Interviewer: What surface does this nanobody cover?

Designer: A patch of helices and adjoining loops on a DUF433 domain-containing protein from Hyphomicrobiales, mixing nonpolar and charged side chains. All structures and effects on binding here are computed, and none has been tested experimentally.

Interviewer: The target sequence is: MGVDDVLSQDAAIMSGAVVFRGTRVPVSALFAYLGAGDSLDEFLLDFPTVEREQAETAIRLAGEDLERLVDKRAA

The starting nanobody is: QVQLQESGGGLVQPGGSLRLSCAASGSDDPPISQGWYRQPPGKQREWVATIYLDGETQYADSVKGRFAISRDNAKNTVYLQMNDLKPEDTAVYYCNAILGYGKSWGQGTQVTVSS

Backbone model:
Amino acid sequence: MGVDDVLSQDAAIMSGAVVFRGTRVPVSALFAYLGAGDSLDEFLLDFPTVEREQAETAIRLAGEDLERLVDKRAA
Amino acid sequence: QVQLQESGGGLVQPGGSLRLSCAASGSDDPPISQGWYRQPPGKQREWVATIYLDGETQYADSVKGRFAISRDNAKNTVYLQMNDLKPEDTAVYYCNAILGYGKSWGQGTQVTVSS
């Protein structure tokens, strides 16, 4: 499952913020929760339009992207 | 970091109204989303309403048509107008805000609807 399956960006939605596909929930809200020490379950409770699979996929993709940033620094 | 302060809770009879306020301080930028949540006695916290930076609003089914969320950017304050209150609306009401990759919760305000 790739980024386009779980996230979207449309100028008509949240002024073009990156949101979970099919919702108005910014992807940054997930990481605001996790960074504060809240669980994925707490995030999903508070943002019920987001599906668990979407959030889990976003977490995986973010981790993979962080690894790529380290690789670019080495170049 | 943004600080949030709820106010406006209290005791009200069924069918009555209250307006909750959530004042924000500590940031010049508006949050990307602000929401109201409630925790009824002995129950899990539940989502009530959200207002997004673009001004769009969303509501839980249990409150649609009775509650209205709004924002006054000049006062950095989000409101929850609660009409036609019912005993099942009794809860501690919390506001939160998402600002970039950070979030803050208020301390909560008690709403009690007596039967």

Numbering runs sequentially along each chain, without an antibody scheme, and every change is in the binder. The parent is the best design so far. What do Leu53Val and Lys103Arg do?

Designer: Leu53 in CDR2 grazes target Met14. Lys103 in CDR3 lies against target Ala32 and Tyr33 and forms a salt bridge with Asp38. The pair ranks higher and becomes the parent. Val53 settles against Met14, while Arg103 keeps the bridge and also reaches target Ala36. Closer packing at either site may explain the gain.

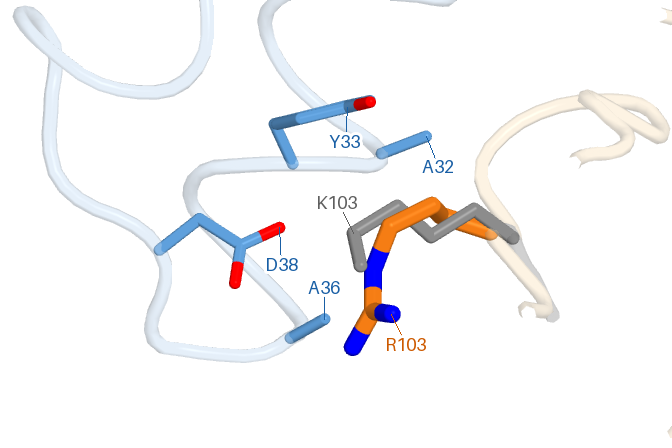
Lys103Arg beside target Ala32, Tyr33, Ala36 and Asp38, with the old side chain gray, the new orange and the target blue. In every panel, a dashed line is a polar contact in that particular model; a bond that most other predictions lack is treated as absent in the text.

Interviewer: And Asn96Gln with Gly102Ile?

Designer: In CDR3, Asn96 hydrogen-bonds to target Tyr33, and Gly102 brushes target Ala32. This trial ranks lower. Both contacts persist, but framework Tyr37 moves its hydrogen bond from the target's Asp46 backbone to Tyr33, and packing against target Leu45 and Pro48 disappears. The added bulk may shift the framework.

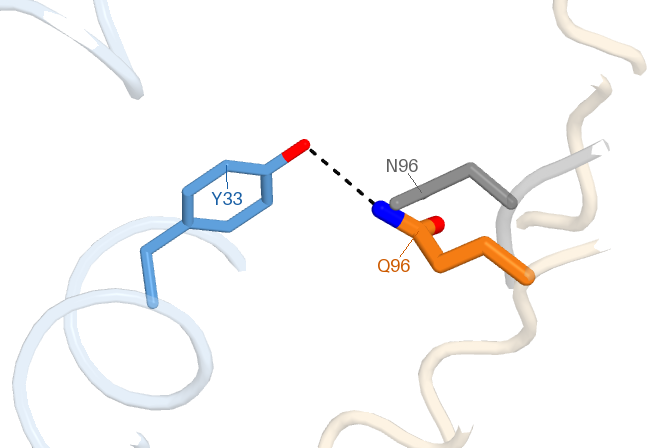
Asn96Gln beside target Tyr33.

Interviewer: What about Asn96Ile and Arg103Ser?

Designer: These replace the hydrogen-bond partner of target Tyr33 and the salt-bridge partner of target Asp38. They are predicted to be strongly deleterious. No reliable pose emerges, plausibly because neither replacement can reproduce the original bond.

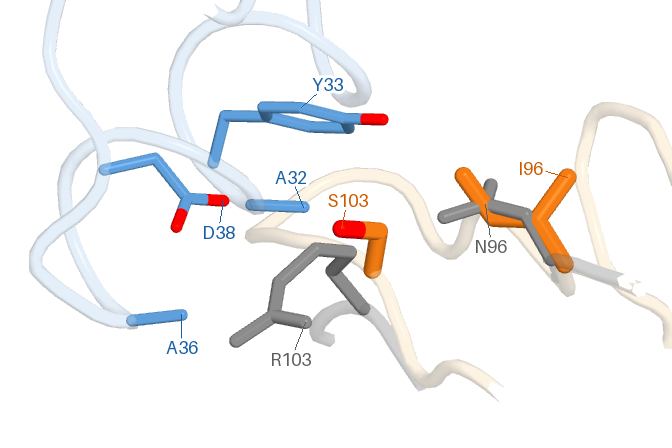
Asn96Ile and Arg103Ser overlaid on the parent's pose, near target Tyr33 and Asp38.

Interviewer: How do Tyr52Gln and Val53Tyr fare?

Designer: Both original residues touch target Met14, and Tyr52 also meets target Arg24. The variant ranks far lower, and its placement is uncertain. Losing the ring at 52 or crowding position 53 could be responsible.

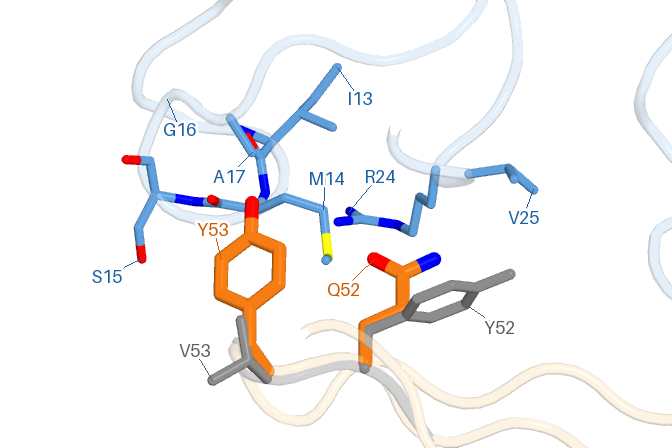
Tyr52Gln and Val53Tyr overlaid on the parent's pose, near target Met14 and Arg24.

Interviewer: What happens with Gly100Asn and Arg103Met?

Designer: Gly100's backbone hydrogen-bonds to target Ser28, while Arg103 pairs with target Asp38. The changes are expected to reduce affinity sharply, and the model settles on no dependable arrangement. Methionine lacks the bridging charge, and asparagine may restrict the loop.

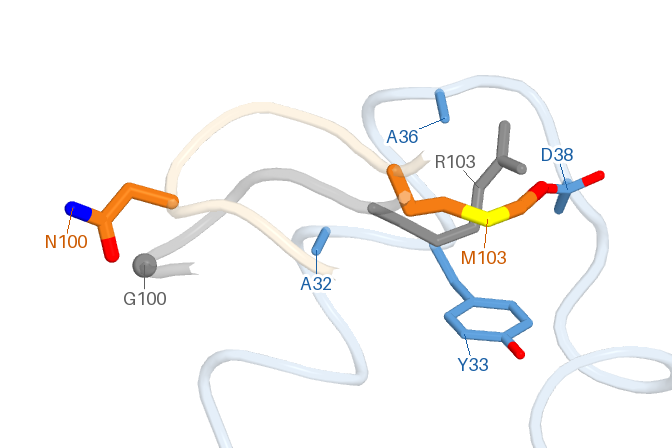
Gly100Asn and Arg103Met, with target Ala32, Tyr33, Ala36 and Asp38.

Interviewer: And Tyr101Thr with Arg103Asp?

Designer: Tyr101 rests on target Ser28 and Phe31, and Arg103 bridges to target Asp38. The pair is predicted to destabilize the complex greatly, leaving no trustworthy pose. It removes a ring and probably brings two negative charges together.

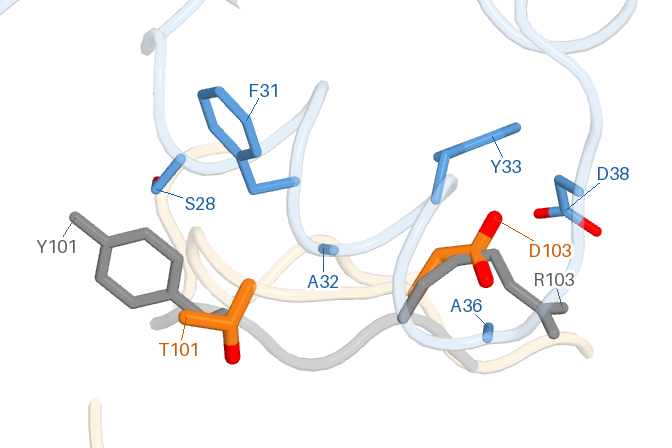
Tyr101Thr and Arg103Asp overlaid on the parent's pose, near target Ser28, Phe31 and Asp38.

Interviewer: What of Val53Thr and Tyr101Gln?

Designer: Val53 contacts target Met14, and Tyr101 covers target Ser28 and Phe31. This variant ranks lower. Thr53 still meets Met14, but Gln101 finds no lasting contact, and Gly100 loses its bond to Ser28. That suggests the broad ring helps seat CDR3 against the helix.

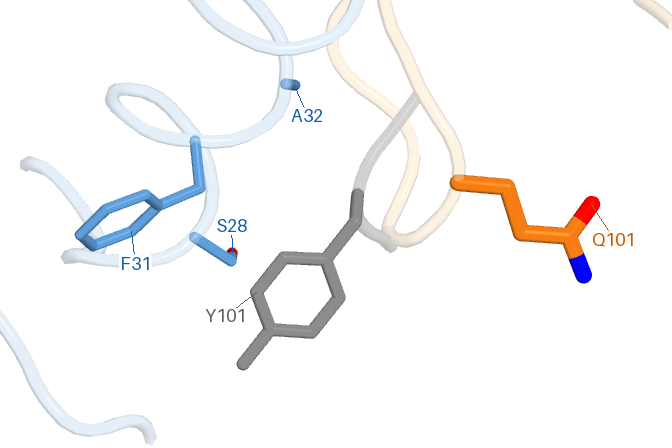
Tyr101Gln beside target Ser28, Phe31 and Ala32.

Interviewer: How about Val53Ala and Glu56Thr?

Designer: In CDR2, Val53 lies against target Met14 and Glu56 against target Arg24. The trial is predicted to be neutral, so the parent stays. Ala53 only skims Met14, while Thr56 keeps the Arg24 contact. Neither valine's bulk nor this glutamate's charge seems essential.

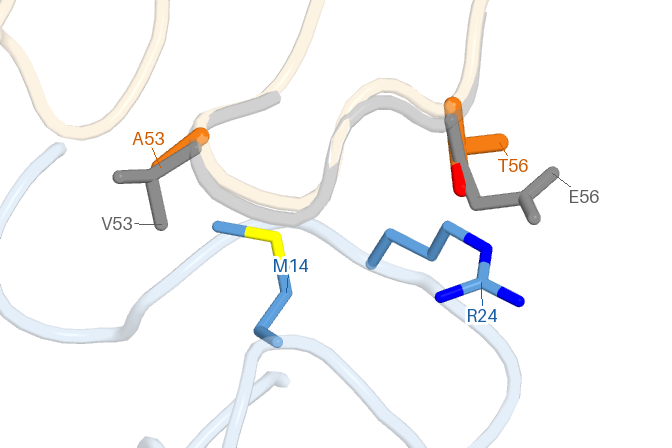
Val53Ala and Glu56Thr beside target Met14 and Arg24.

Interviewer: What do Ile32Thr and Tyr52Arg do?

Designer: Ile32 in CDR1 sits on target Pro26, and Tyr52 on target Met14 and Arg24. The variant ranks far lower and cannot be placed reliably. Threonine offers proline less nonpolar surface, and the new arginine may repel Arg24.

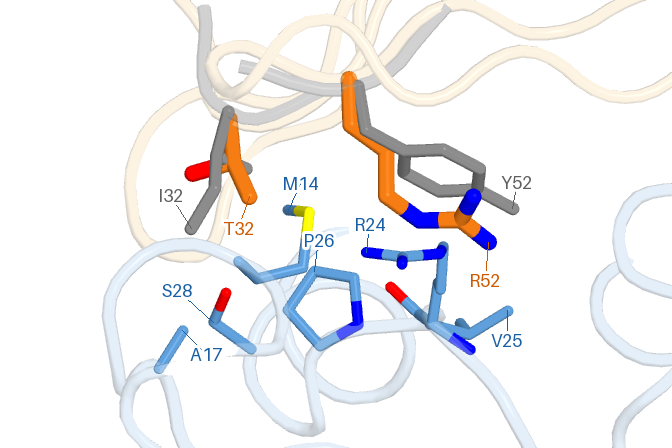
Ile32Thr and Tyr52Arg overlaid on the parent's pose, near target Met14, Arg24 and Pro26.

Interviewer: And Ser33Thr with Tyr101Phe?

Designer: Ser33 in CDR1 grazes target Phe47, while Tyr101 rests on target Ser28 and Phe31. The pair is predicted to be beneficial and is carried forward. Thr33 now packs against target Pro26, perhaps through its extra methyl group. Phe101 keeps the ring's contacts, so the hydroxyl appears dispensable.

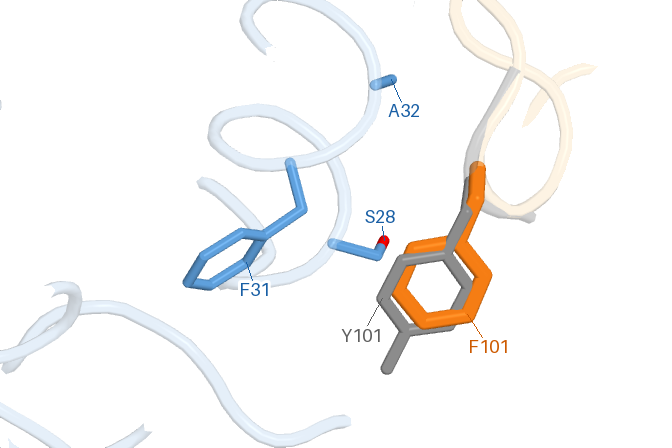
Tyr101Phe beside target Ser28, Phe31 and Ala32.

Interviewer: What about Asp54Gln and Glu56Gln?

Designer: Asp54 touches target Met14, hydrogen-bonds to its backbone and forms a salt bridge with target Arg24, which Glu56 also contacts. The changes are expected to reduce affinity greatly, with no credible pose. Since position 56 tolerates uncharged threonine, losing Asp54 is the likelier cause, though it is not isolated.

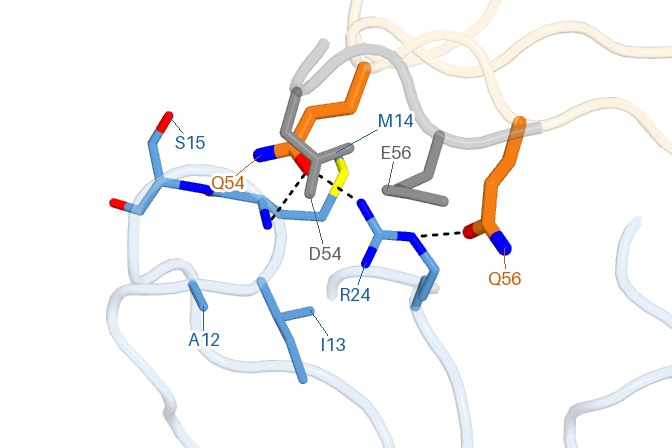
Asp54Gln and Glu56Gln near target Met14 and Arg24.

Interviewer: How do Gly100Asp and Phe101Tyr fare?

Designer: In this parent, Gly100 only brushes target Ser28 and Ala32, while Phe101 covers target Ser28 and Phe31. The variant ranks about the same and is not kept. Asp100 makes little contact and Tyr101 keeps the same partners, suggesting either ring fits.

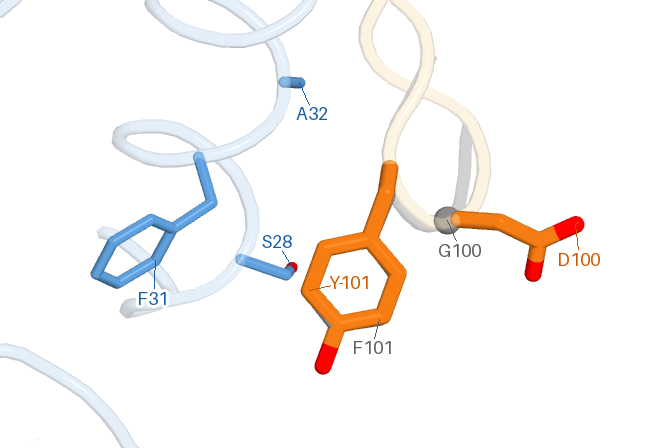
Gly100Asp and Phe101Tyr beside target Ser28, Phe31 and Ala32.

Interviewer: And Gln58Glu with Phe101Tyr?

Designer: Gln58 in CDR2 lightly touches target Arg24 and Thr49, and Phe101 lies on target Ser28 and Phe31. This pair ranks higher and becomes the parent. The contacts are unchanged and do not explain why, although Glu58 might attract Arg24 from a distance.

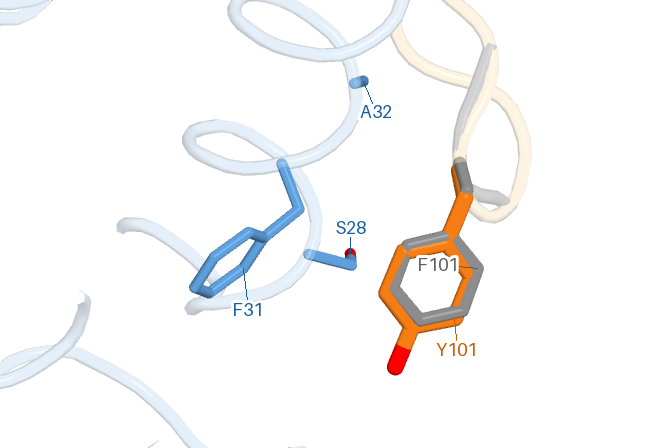
Phe101Tyr beside target Ser28, Phe31 and Ala32.

Interviewer: What happens with Ile32Leu and Gly102Phe?

Designer: Ile32 rests on target Pro26, and Gly102 skims target Ala32. Together the changes are predicted to stabilize the complex, and both are kept. The new residues make the same contacts, while binder Ile98 loses its packing against target Ala32, so the contacts leave the gain unexplained.

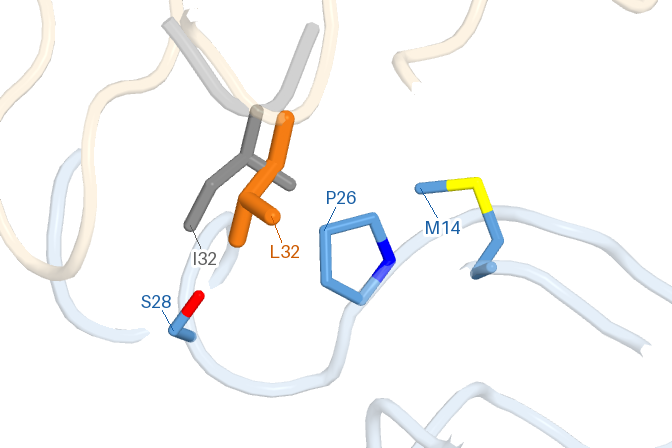
Ile32Leu beside target Met14, Pro26 and Ser28.

Interviewer: What of Tyr52Met and Glu56Gln?

Designer: Both original residues lie against target Arg24, and Tyr52 also meets target Met14. The trial is predicted to be strongly deleterious, with the binder's position unresolved. Flexible methionine may substitute poorly for a flat ring, although Glu56Gln could contribute.

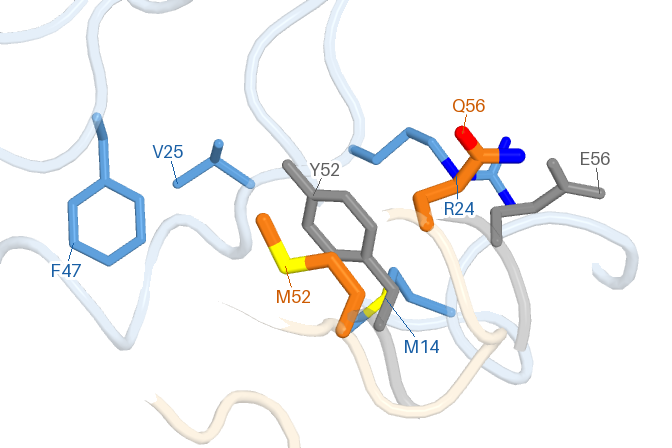
Tyr52Met and Glu56Gln near target Met14, Arg24, Val25 and Phe47.

Interviewer: How about Glu58Phe and Asn96Asp?

Designer: Glu58 grazes target Thr49, and Asn96 hydrogen-bonds to target Tyr33. The variant ranks far lower. Neither new residue holds a steady contact. Binder Tyr37 again switches to target Tyr33, and binder Thr33 and Gln44 lose their packing, although Glu56 gains a bridge to target Arg24 and Ile98 regains target Ala32. Aspartate cannot donate a hydrogen bond as asparagine does, and burying its charge may be costly.

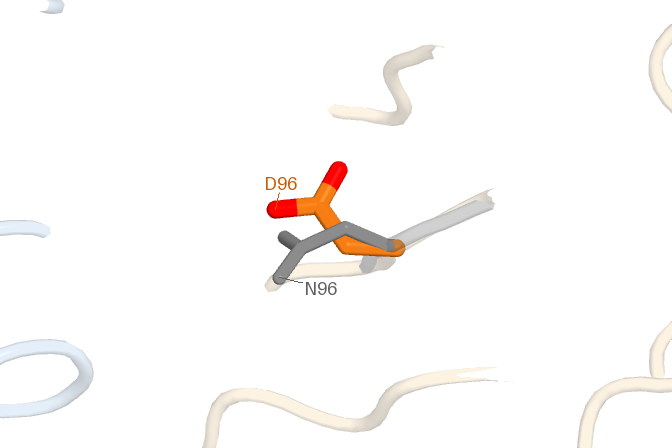
Asn96Asp, with the parent overlaid on the variant's pose.

Interviewer: And Leu32Tyr with Arg103Lys?

Designer: Leu32 sits on target Pro26, while Arg103 spans target Ala32, Tyr33 and Ala36 and pairs with Asp38. The changes are expected to reduce affinity. Tyr32 keeps Pro26 and adds target Met14. Lys103 keeps the bridge but loses both alanines, so arginine's wider coverage may matter, or tyrosine may fit less well.

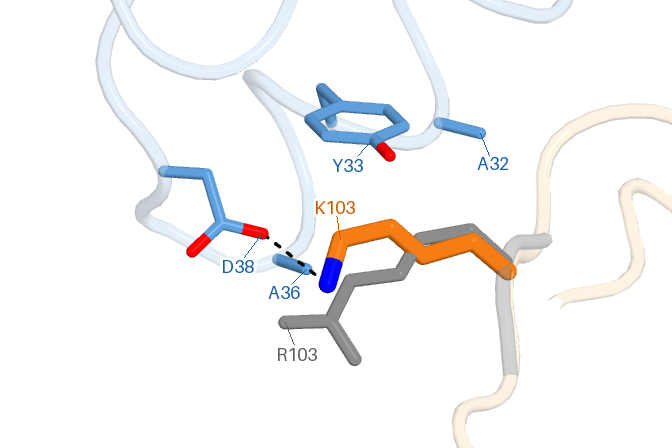
Arg103Lys beside target Ala32, Tyr33, Ala36 and Asp38.

Interviewer: Which design is best overall?

Designer: The one carrying Ile32Leu, Ser33Thr, Leu53Val, Gln58Glu, Gly102Phe and Lys103Arg. It ranks far higher than the start, and its interface is predicted with confidence.

Its sequence is: QVQLQESGGGLVQPGGSLRLSCAASGSDDPPLTQGWYRQPPGKQREWVATIYVDGETEYADSVKGRFAISRDNAKNTVYLQMNDLKPEDTAVYYCNAILGYFRSWGQGTQVTVSS

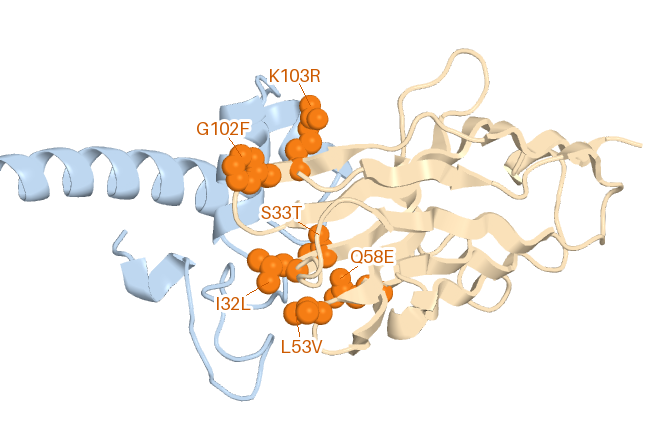
The final complex, with the target pale blue, the binder pale orange and side chains that differ from the start as orange spheres.

Interviewer: What does this target want from a binder?

Designer: Because the changes come in pairs, individual preferences are inferences. Against target Met14 and Arg24, the predictions favor aromatic Tyr52 and short, acidic Asp54. Against target Pro26, they favor modest nonpolar bulk from Leu32 and Thr33. In CDR3, they favor Asn96 bonding to target Tyr33, a ring at 101 against target Phe31, and Arg103 pairing with target Asp38.

Binder Ile98 and framework Tyr37, Gln44, Arg45, Trp47 and Trp105 also carry the modeled interface, though no trial varies them. Binder positions 53 and 56 appear to tolerate smaller side chains. The predictions disfavor pairs that remove the ring at 52 or 101, strip the charge from 54 or 103, or replace Asn96, even with a close chemical relative.